Q: The target is the multiple antibiotic resistance protein MarR from a Burkholderiaceae bacterium.

Target sequence: MTRHYDAYVAPTGLKNTQYSLLSHVVLLGPIKPSALAARMRLDASTLTRNLQPLVAQGWLTQGPGDDARSRLIEATEAGRAKRTEGQRAWKQAQLALNARLGSDRVAALHALIDDCMAQLDAADDDQGEVR

Starting binder sequence: SDDEKQLKVVMKIVERVLKEGDKEAIELIPEYVLEDFGENGIPLDEELLKKATKLIIKLIKYFERKSQ

Predicted structure:
């Protein structure tokens, strides 16, 4: 078993866990810490530790308030840009892995699923084509 | 085998998406793959998994309509 997760997003300066946390906030934020922890299946102390470096880098913010439990977590413009950078790095790693695993079989699976989706969509259109 | 481990990871991710039940869970599938890759070291085609999950959701809704 190889620990290559840092290699996939490391050029961005992000660990895989940091990228995932940043992405959750970009997609779900503004969000309360308790809701974010539940969504990511993290306990509160783990989330607090994982948030600190992203806030320190200026990628996330926590809103005003004396009670950390009620302060909303939100991605900054820099954080959204950093997430995009991480998405690109991960996609390049995925393409390299797919090339090694045999792209013809992967393409065939994509085509089969697309066909299944089209068949189900046609069935829905028959019901929804009450003009 | 690696195929069995991949299937278990795929099932885990699909179940997580179905439990959350919103569109953001589907869009977070690449992040779920990264989390499991770091934990289990198994690469998955994230776009194929996203498509497969969407298909499963459509099938569930289709059969729920037929089941009254």
């Amino acid at each position: 078993m190889t620990r290559h997760y840092d290699a996939y997003v490391a050029p961005t300066g992000l660990k895989n866990t940091q990228y995932s946390l940043l992405s959750h906030v970009v997609l779900l934020g503004p969000i309360k810490p308790s809701a974010l922890a539940a969504r990511m299946r993290l306990d509160a102390s783990t989330l607090t530790r994982n948030l600190q470096p992203l806030v320190a880098q200026g990628w996330l913010t926590q809103g005003p308030g004396d009670d950390a439990r009620s302060r909303l977590i939100e991605a900054t413009e820099a954080g959204r840009a950093k997430r995009t950078e991480g998405q690109r790095a991960w996609k390049q790693a995925q393409l390299a892995l797919n090339a090694r695993l045999g792209s013809d079989r992967v393409a065939a699976l994509h085509a089969l699923i697309d066909d299944c989706m089209a068949q189900l969509d046609a069935a829905d259109d028959d019901q929804g084509e009450v003009r | 085998s690696d195929d069995e481990k991949q299937l278990k990871v795929v099932m885990k991710i699909v179940e997580r998406v179905l439990k959350e039940g919103d569109k953001e869970a589907i869009e977070l599938i690449p992040e779920y793959v990264l989390e499991d890759f770091g934990e289990n070291g198994i690469p998955l085609d994230e776009e194929l998994l996203k498509k497969a999950t969407k298909l499963i959701i459509k099938l569930i809704k289709y059969f729920e309509r037929k089941s009254q």

A: All structures and binding effects here are computed predictions, not experimental measurements.

Q: In L28M/L59F, binder Leu28 starts against target Ser23, His24 and Leu27, and binder Leu59 against target Leu120. True or false: this mutant is predicted to bind less tightly than the starting design.

A: True. No reliable pose emerges, so the starting binder remains the working design. Either leucine's shape may matter.

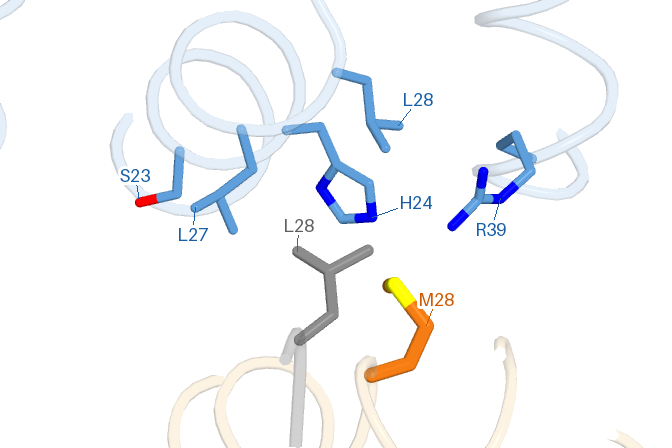
L28M near target Ser23, His24 and Leu27, with the old side chain gray, the new one orange and target residues blue. Throughout, dashed lines are the polar contacts of just the one model drawn; the text follows the consensus of the predictions, so the two can differ.

Q: Binder Glu31 hydrogen-bonds to target Tyr19 and Ser23 and pairs with Arg83. Binder Lys58 lies along target Met117 and Leu120 and pairs with Asp121. What's E31L/K58R likely to do to binding?

A: Likely enhance it, and both substitutions are kept. Leu31 rests against target Ser23 and His24, while Arg58 adds a salt bridge to target Asp124. The pose shifts, bringing the binder's first helix onto target Leu109 and Leu112. Nonpolar contact and extra charge pairing could each contribute.

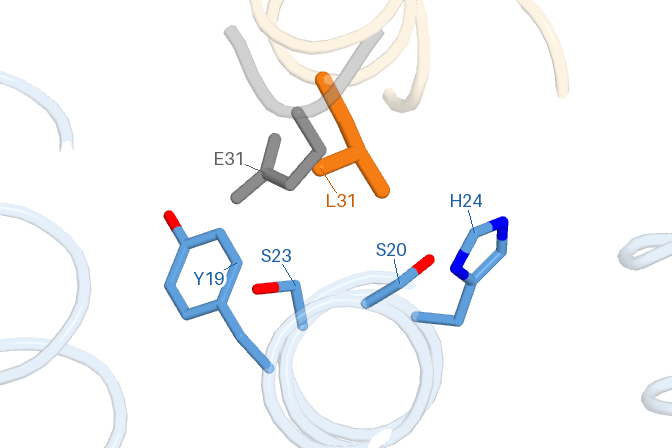
E31L near target Tyr19, Ser20, Ser23 and His24, with the old binder laid onto the new pose.

Q: Binder Tyr32 grazes target His24 and Arg39, and binder Gly38 grazes target Tyr5. Explain briefly how Y32R/G38A changes predicted binding.

A: It erodes binding severely, leaving no trustworthy pose. Arg32 might be repelled by target Arg39, though this mutant cannot separate the two substitutions.

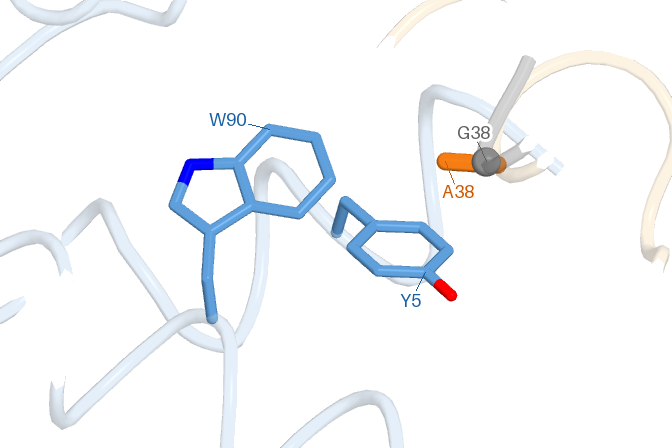
G38A beside target Tyr5 and Trp90.

Q: Binder Leu34 touches target Tyr19 and Trp90. Binder Leu44 touches target Gln94, and its backbone hydrogen-bonds to Asn98. Evaluate the effect of L34Q/L44N on predicted affinity.

A: Affinity decreases sharply, and the placement is uncertain. Two polar amides may cover this partly aromatic surface poorly.

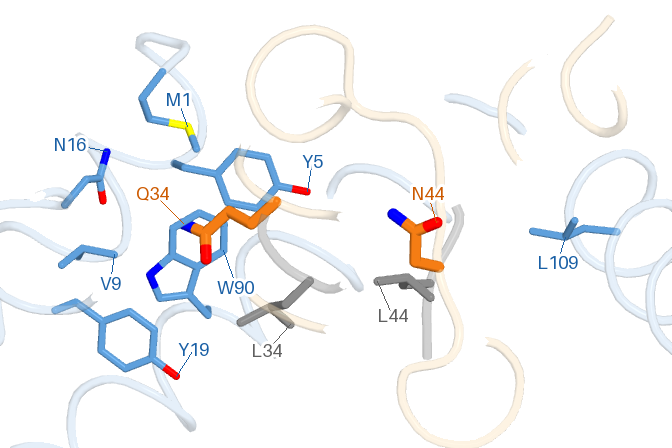
L34Q/L44N laid onto the earlier pose, near target Tyr19 and Trp90.

Q: Binder Asp3 contacts target Leu112, and binder Leu59 contacts target Leu120. True or false: D3E/L59K is expected to bind less tightly than the working design.

A: True, far less tightly, with no dependable pose. A charge facing target Leu120 is a plausible cost, though Glu3 may share the blame.

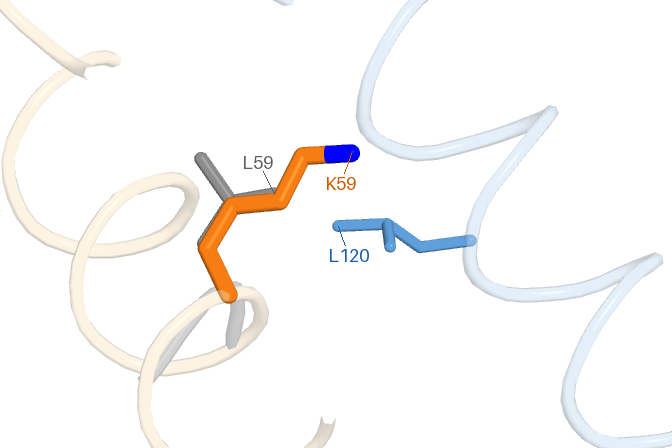
L59K laid onto the earlier pose, beside target Leu120.

Q: Binder Leu28 meets target His24, Leu27, Leu28 and Arg39, and binder Leu31 meets target Ser23 and His24. Binder Arg58 pairs with target Asp121 and Asp124. What's L28E/L31M/R58Y likely to do to binding?

A: Likely diminish it greatly; the complex is not reliably modelled. Tyrosine cannot form those salt bridges, and glutamate probably suits the target's leucines badly.

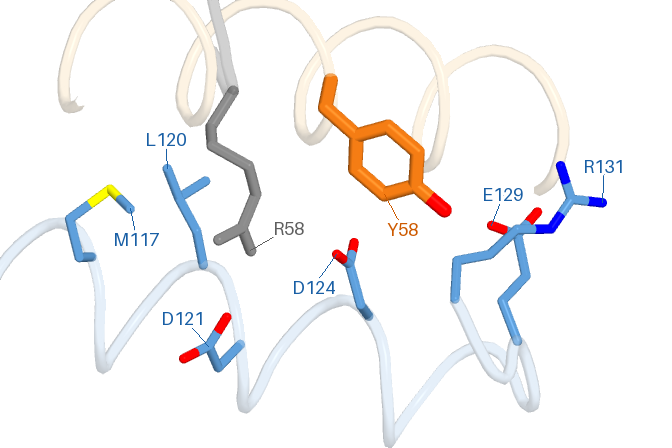
R58Y laid onto the earlier pose, near target Met117, Leu120, Asp121 and Asp124.

Q: Binder Glu24 touches target Leu28 and pairs with Arg39, while binder Gly38 skims target Tyr5. Explain briefly how E24A/G38A changes predicted binding.

A: It boosts binding, and both substitutions join the working design. Ala24 gives up the salt bridge and makes only faint contact. Ala38 nestles against target Tyr5 and Trp90, where its methyl may fill a gap while steadying the helix. Neither is isolated, but this points to Y32R as the earlier problem.

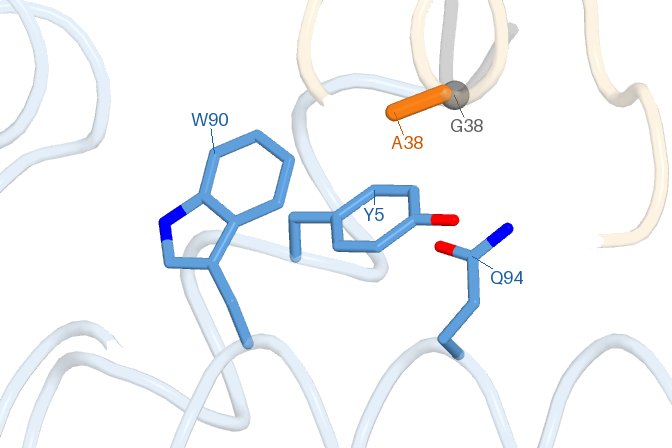
G38A near target Tyr5, Trp90 and Gln94.

Q: Binder Ala24 only brushes target Leu28 and Arg39. Evaluate the effect of A24M on predicted affinity.

A: Affinity decreases steeply. Met24 reaches target Leu28, but binder Leu28 loses contact with target Arg39. A long side chain may disturb this area without offering the salt bridge that glutamate did.

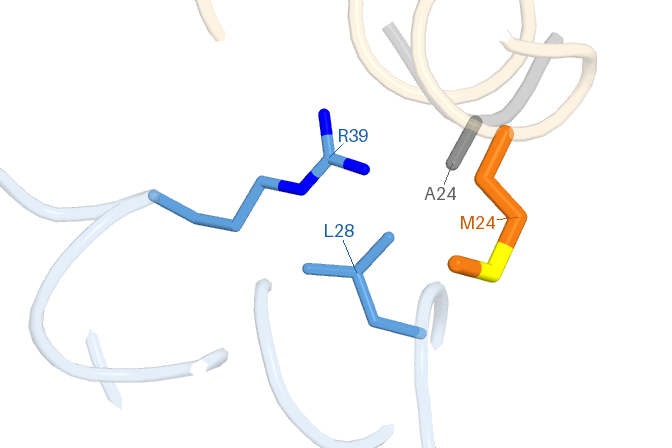
A24M beside target Leu28 and Arg39.

Q: Binder Leu28 sits among target His24, Leu27, Leu28 and Arg39. Binder Glu39 grazes target Met1, and binder Leu59 meets target Leu120. True or false: L28W/E39M/L59F is predicted to bind less tightly than the working design.

A: True, by a wide margin, and no convincing pose is found. The aromatic rings may be too bulky for the leucine sites.

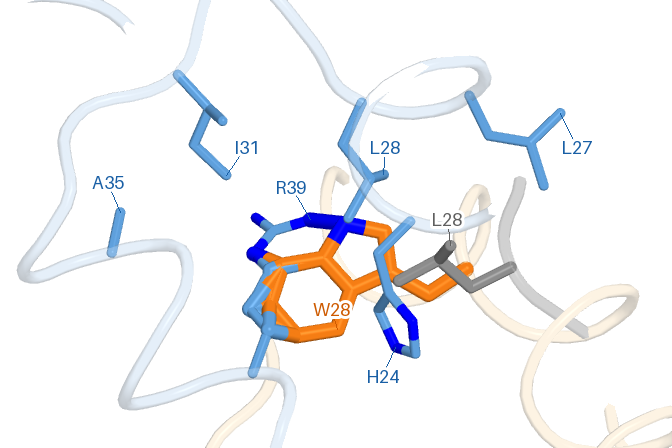
L28W near target His24, Leu27, Leu28 and Arg39.

Q: Binder Leu31 touches target Ser23 and His24, binder Glu35 hydrogen-bonds to target Ser20, and binder Leu48 touches target Leu109 and His110. What's L31G/E35S/L48Q likely to do to binding?

A: Likely diminish it drastically, with the pose unresolved. Losing two leucines probably strips away nonpolar contact, and glycine can also weaken a helix.

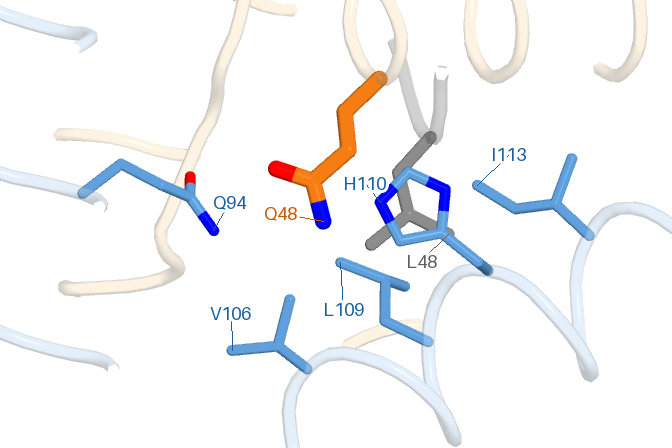
L48Q near target Leu109, His110 and Ile113.

Q: Binder Glu46 lies against target Lys91 and forms a salt bridge with it. Explain briefly how E46D changes predicted binding.

A: It boosts binding and is carried forward. Asp46 keeps the salt bridge, and binder Leu31 gains contact with target Leu27. The shorter acid may hold the pairing with less flexibility, though the contacts do not establish that.

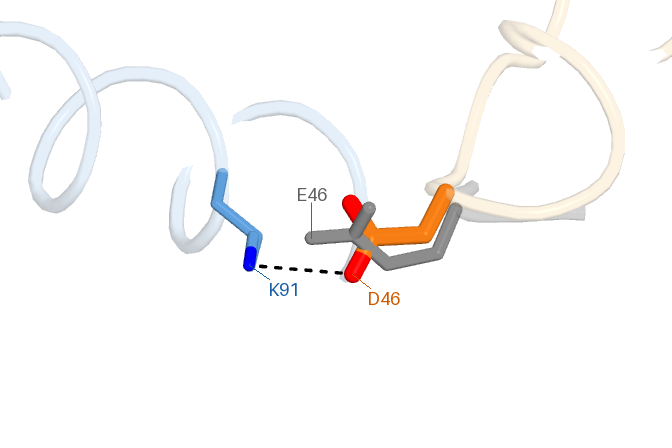
E46D beside target Lys91.

Q: Binder Asp2 pairs with target Arg105, binder Asp3 touches target Leu112, and binder Leu31 touches target Ser23, His24 and Leu27. Evaluate the effect of D2V/D3E/L31M on predicted affinity.

A: Affinity decreases greatly. Val2 trades the salt bridge for contact with target Leu109, Glu3 stays on Leu112, and Met31 misses Leu27. Either lost interaction could be responsible.

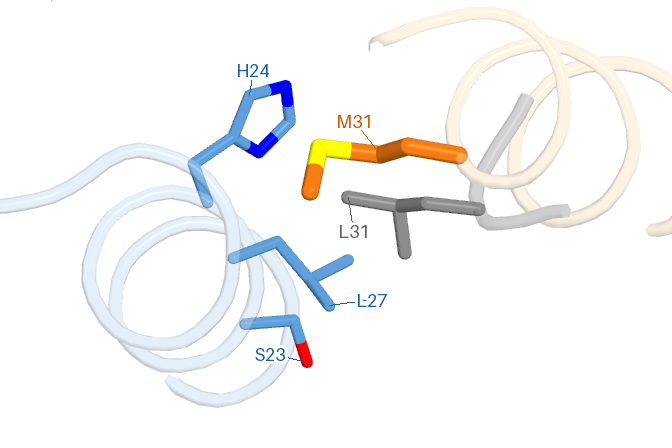
L31M near target Ser23, His24 and Leu27.

Q: Binder Gln6 rests on target Leu109, and binder Glu35 hydrogen-bonds to target Ser20. True or false: Q6Y/E35T is expected to bind less tightly than the working design.

A: True, much less tightly. Tyr6 spreads across target Leu109, Leu112 and Ile113, but Thr35 loses the hydrogen bond and merely brushes target Trp90. That bond may matter more than the added coverage, or the ring may fit poorly.

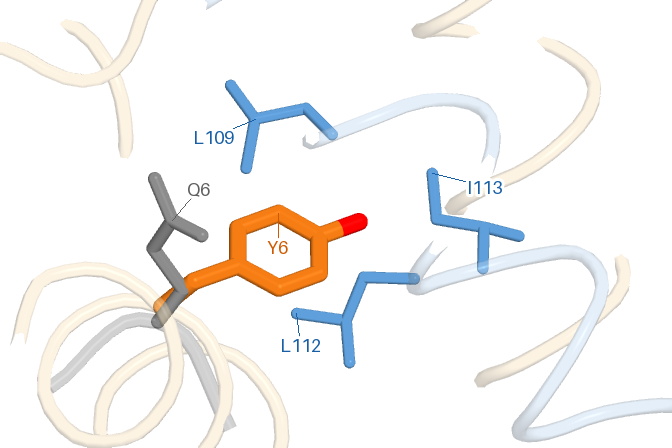
Q6Y against target Leu109, Leu112 and Ile113.

Q: Binder Asp3 touches target Leu112, and binder Leu34 touches target Trp90. Binder Leu44 meets target Gln94 and, through its backbone, Asn98. What's D3H/L34K/L44Y likely to do to binding?

A: Likely enhance it, and all three enter the working design. His3 and Lys34 keep the same partners. Tyr44 adds hydrogen bonds to target Trp90 and Gln94, and neighboring Asp45 gains one to target His110. That network is a plausible reason, although no substitution is isolated.

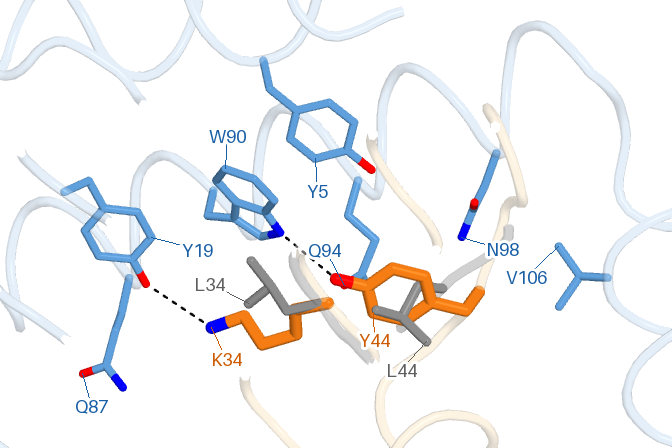
L44Y and L34K near target Trp90, Gln94 and Asn98.

Q: Binder Ala38 sits against target Tyr5 and Trp90, and binder Leu48 against target Leu109 and His110. Explain briefly how A38K/L48F changes predicted binding.

A: It erodes binding badly, and the binder cannot be placed with confidence. Both side chains grow, so crowding is a reasonable guess.

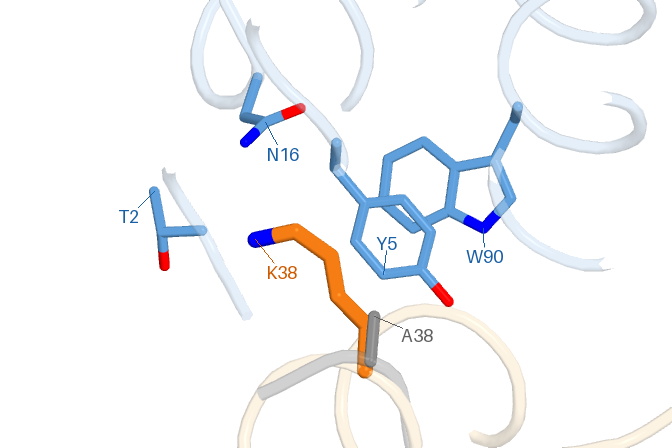
A38K near target Tyr5 and Trp90.

Q: Binder Glu47 contacts target His110. Evaluate the effect of E47L on predicted affinity.

A: Affinity decreases. Leu47 still touches His110, while nearby binder Pro43 exchanges target Asn98 for Leu109. An acid may suit the polar histidine better, but the contacts give no clear explanation.

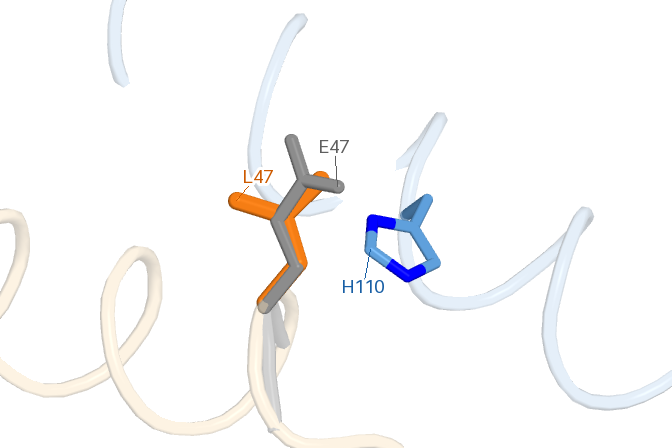
E47L beside target His110.

Q: Binder Lys54 has no lasting contact with the target. True or false: K54R is predicted to bind less tightly than the working design.

A: False; binding is roughly equal, and Lys54 stays. Arginine finds no steady partner either, so this swap of like charges probably goes unnoticed.

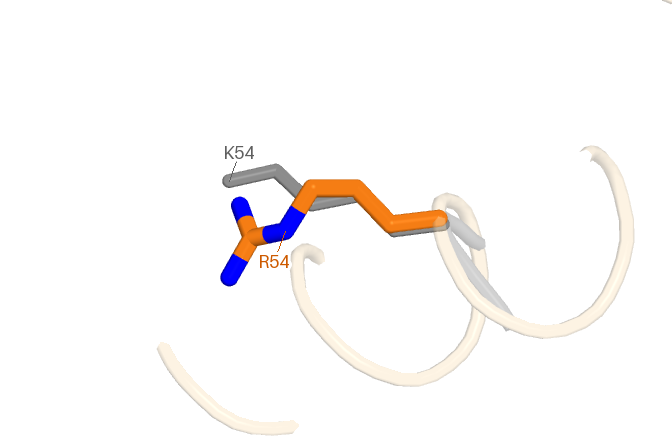
K54R, with no target residue close enough to be drawn.

Q: Binder Lys34 lies against target Trp90. What's K34Y likely to do to binding?

A: Likely diminish it sharply. Tyr34 hardly reaches Trp90, and binder Tyr44 loses its side-chain hydrogen bonds to target Trp90 and Gln94. A rigid ring may disrupt a site that accommodates leucine or lysine.

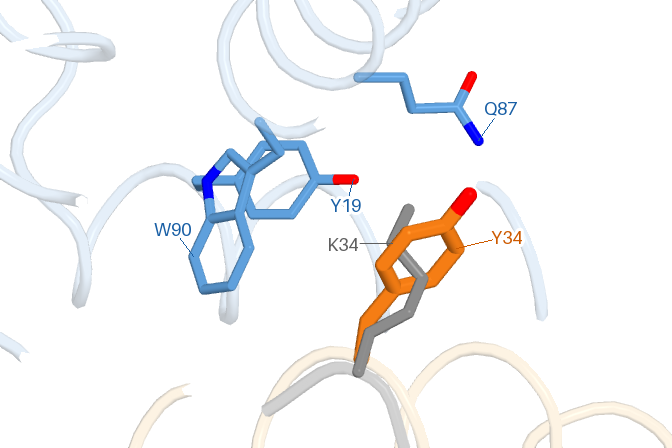
K34Y near target Tyr19, Gln87 and Trp90.

Q: Binder Glu27 skims target Leu27, binder Ile42 skims target Leu97 and Leu109, and binder Glu47 touches target His110. Explain briefly how E27D/I42T/E47M changes predicted binding.

A: It erodes binding. Asp27 has no steady contact, Thr42 remains marginal, and Met47 stays on target His110. Losing Glu47 may contribute, as it did with leucine there.

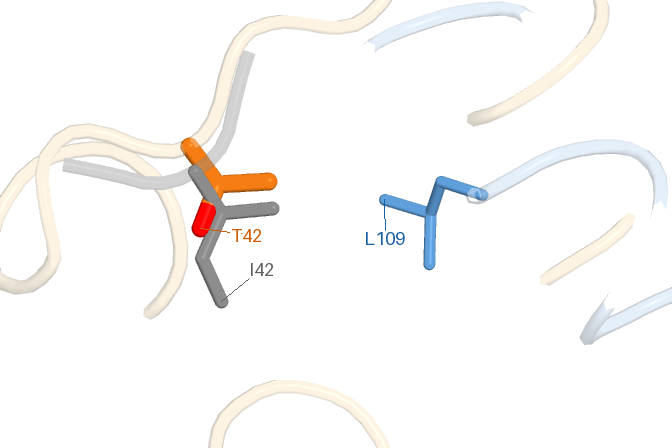
I42T beside target Leu109.

Q: Which design comes out best overall?

A: The one carrying D3H/E24A/E31L/L34K/G38A/L44Y/E46D/K58R. It is predicted to bind far better than the starting binder, with a confidently modelled interface.

Final sequence: SDHEKQLKVVMKIVERVLKEGDKAAIELIPLYVKEDFAENGIPYDDELLKKATKLIIRLIKYFERKSQ

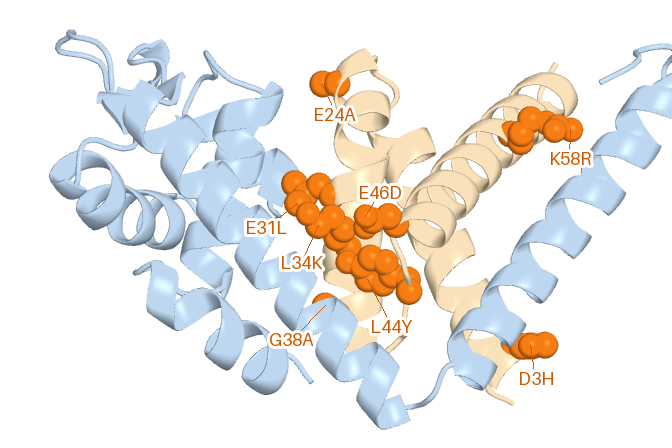
The final complex, with the target pale blue, the binder pale orange and side chains that differ from the start as orange spheres.

Q: What does this target want from a binder?

A: The predictions favor leucines at binder positions 28 and 31, facing the target surface around His24 and Leu27, and at 48, 55 and 59, along the target helix from Leu109 to Leu120. Around target Trp90 they favor a small Ala38, a flexible Lys34 and a hydrogen-bonding Tyr44.

They also favor matched polar partners. Binder Glu20 and Asp22 pair with target Arg39, binder Glu35 with target Ser20, and binder Asp46 with target Lys91. Binder Asp45 and Glu47 meet target His110, while binder Lys51, Arg58 and Arg65 engage target Asp114, Asp121 and Asp124.

Single substitutions argue against methionine at binder position 24, tyrosine at 34 and leucine at 47. Mutants that replace Leu28, Leu48, Leu59 or Glu35 also fare poorly, but always alongside other changes, so those preferences are less certain.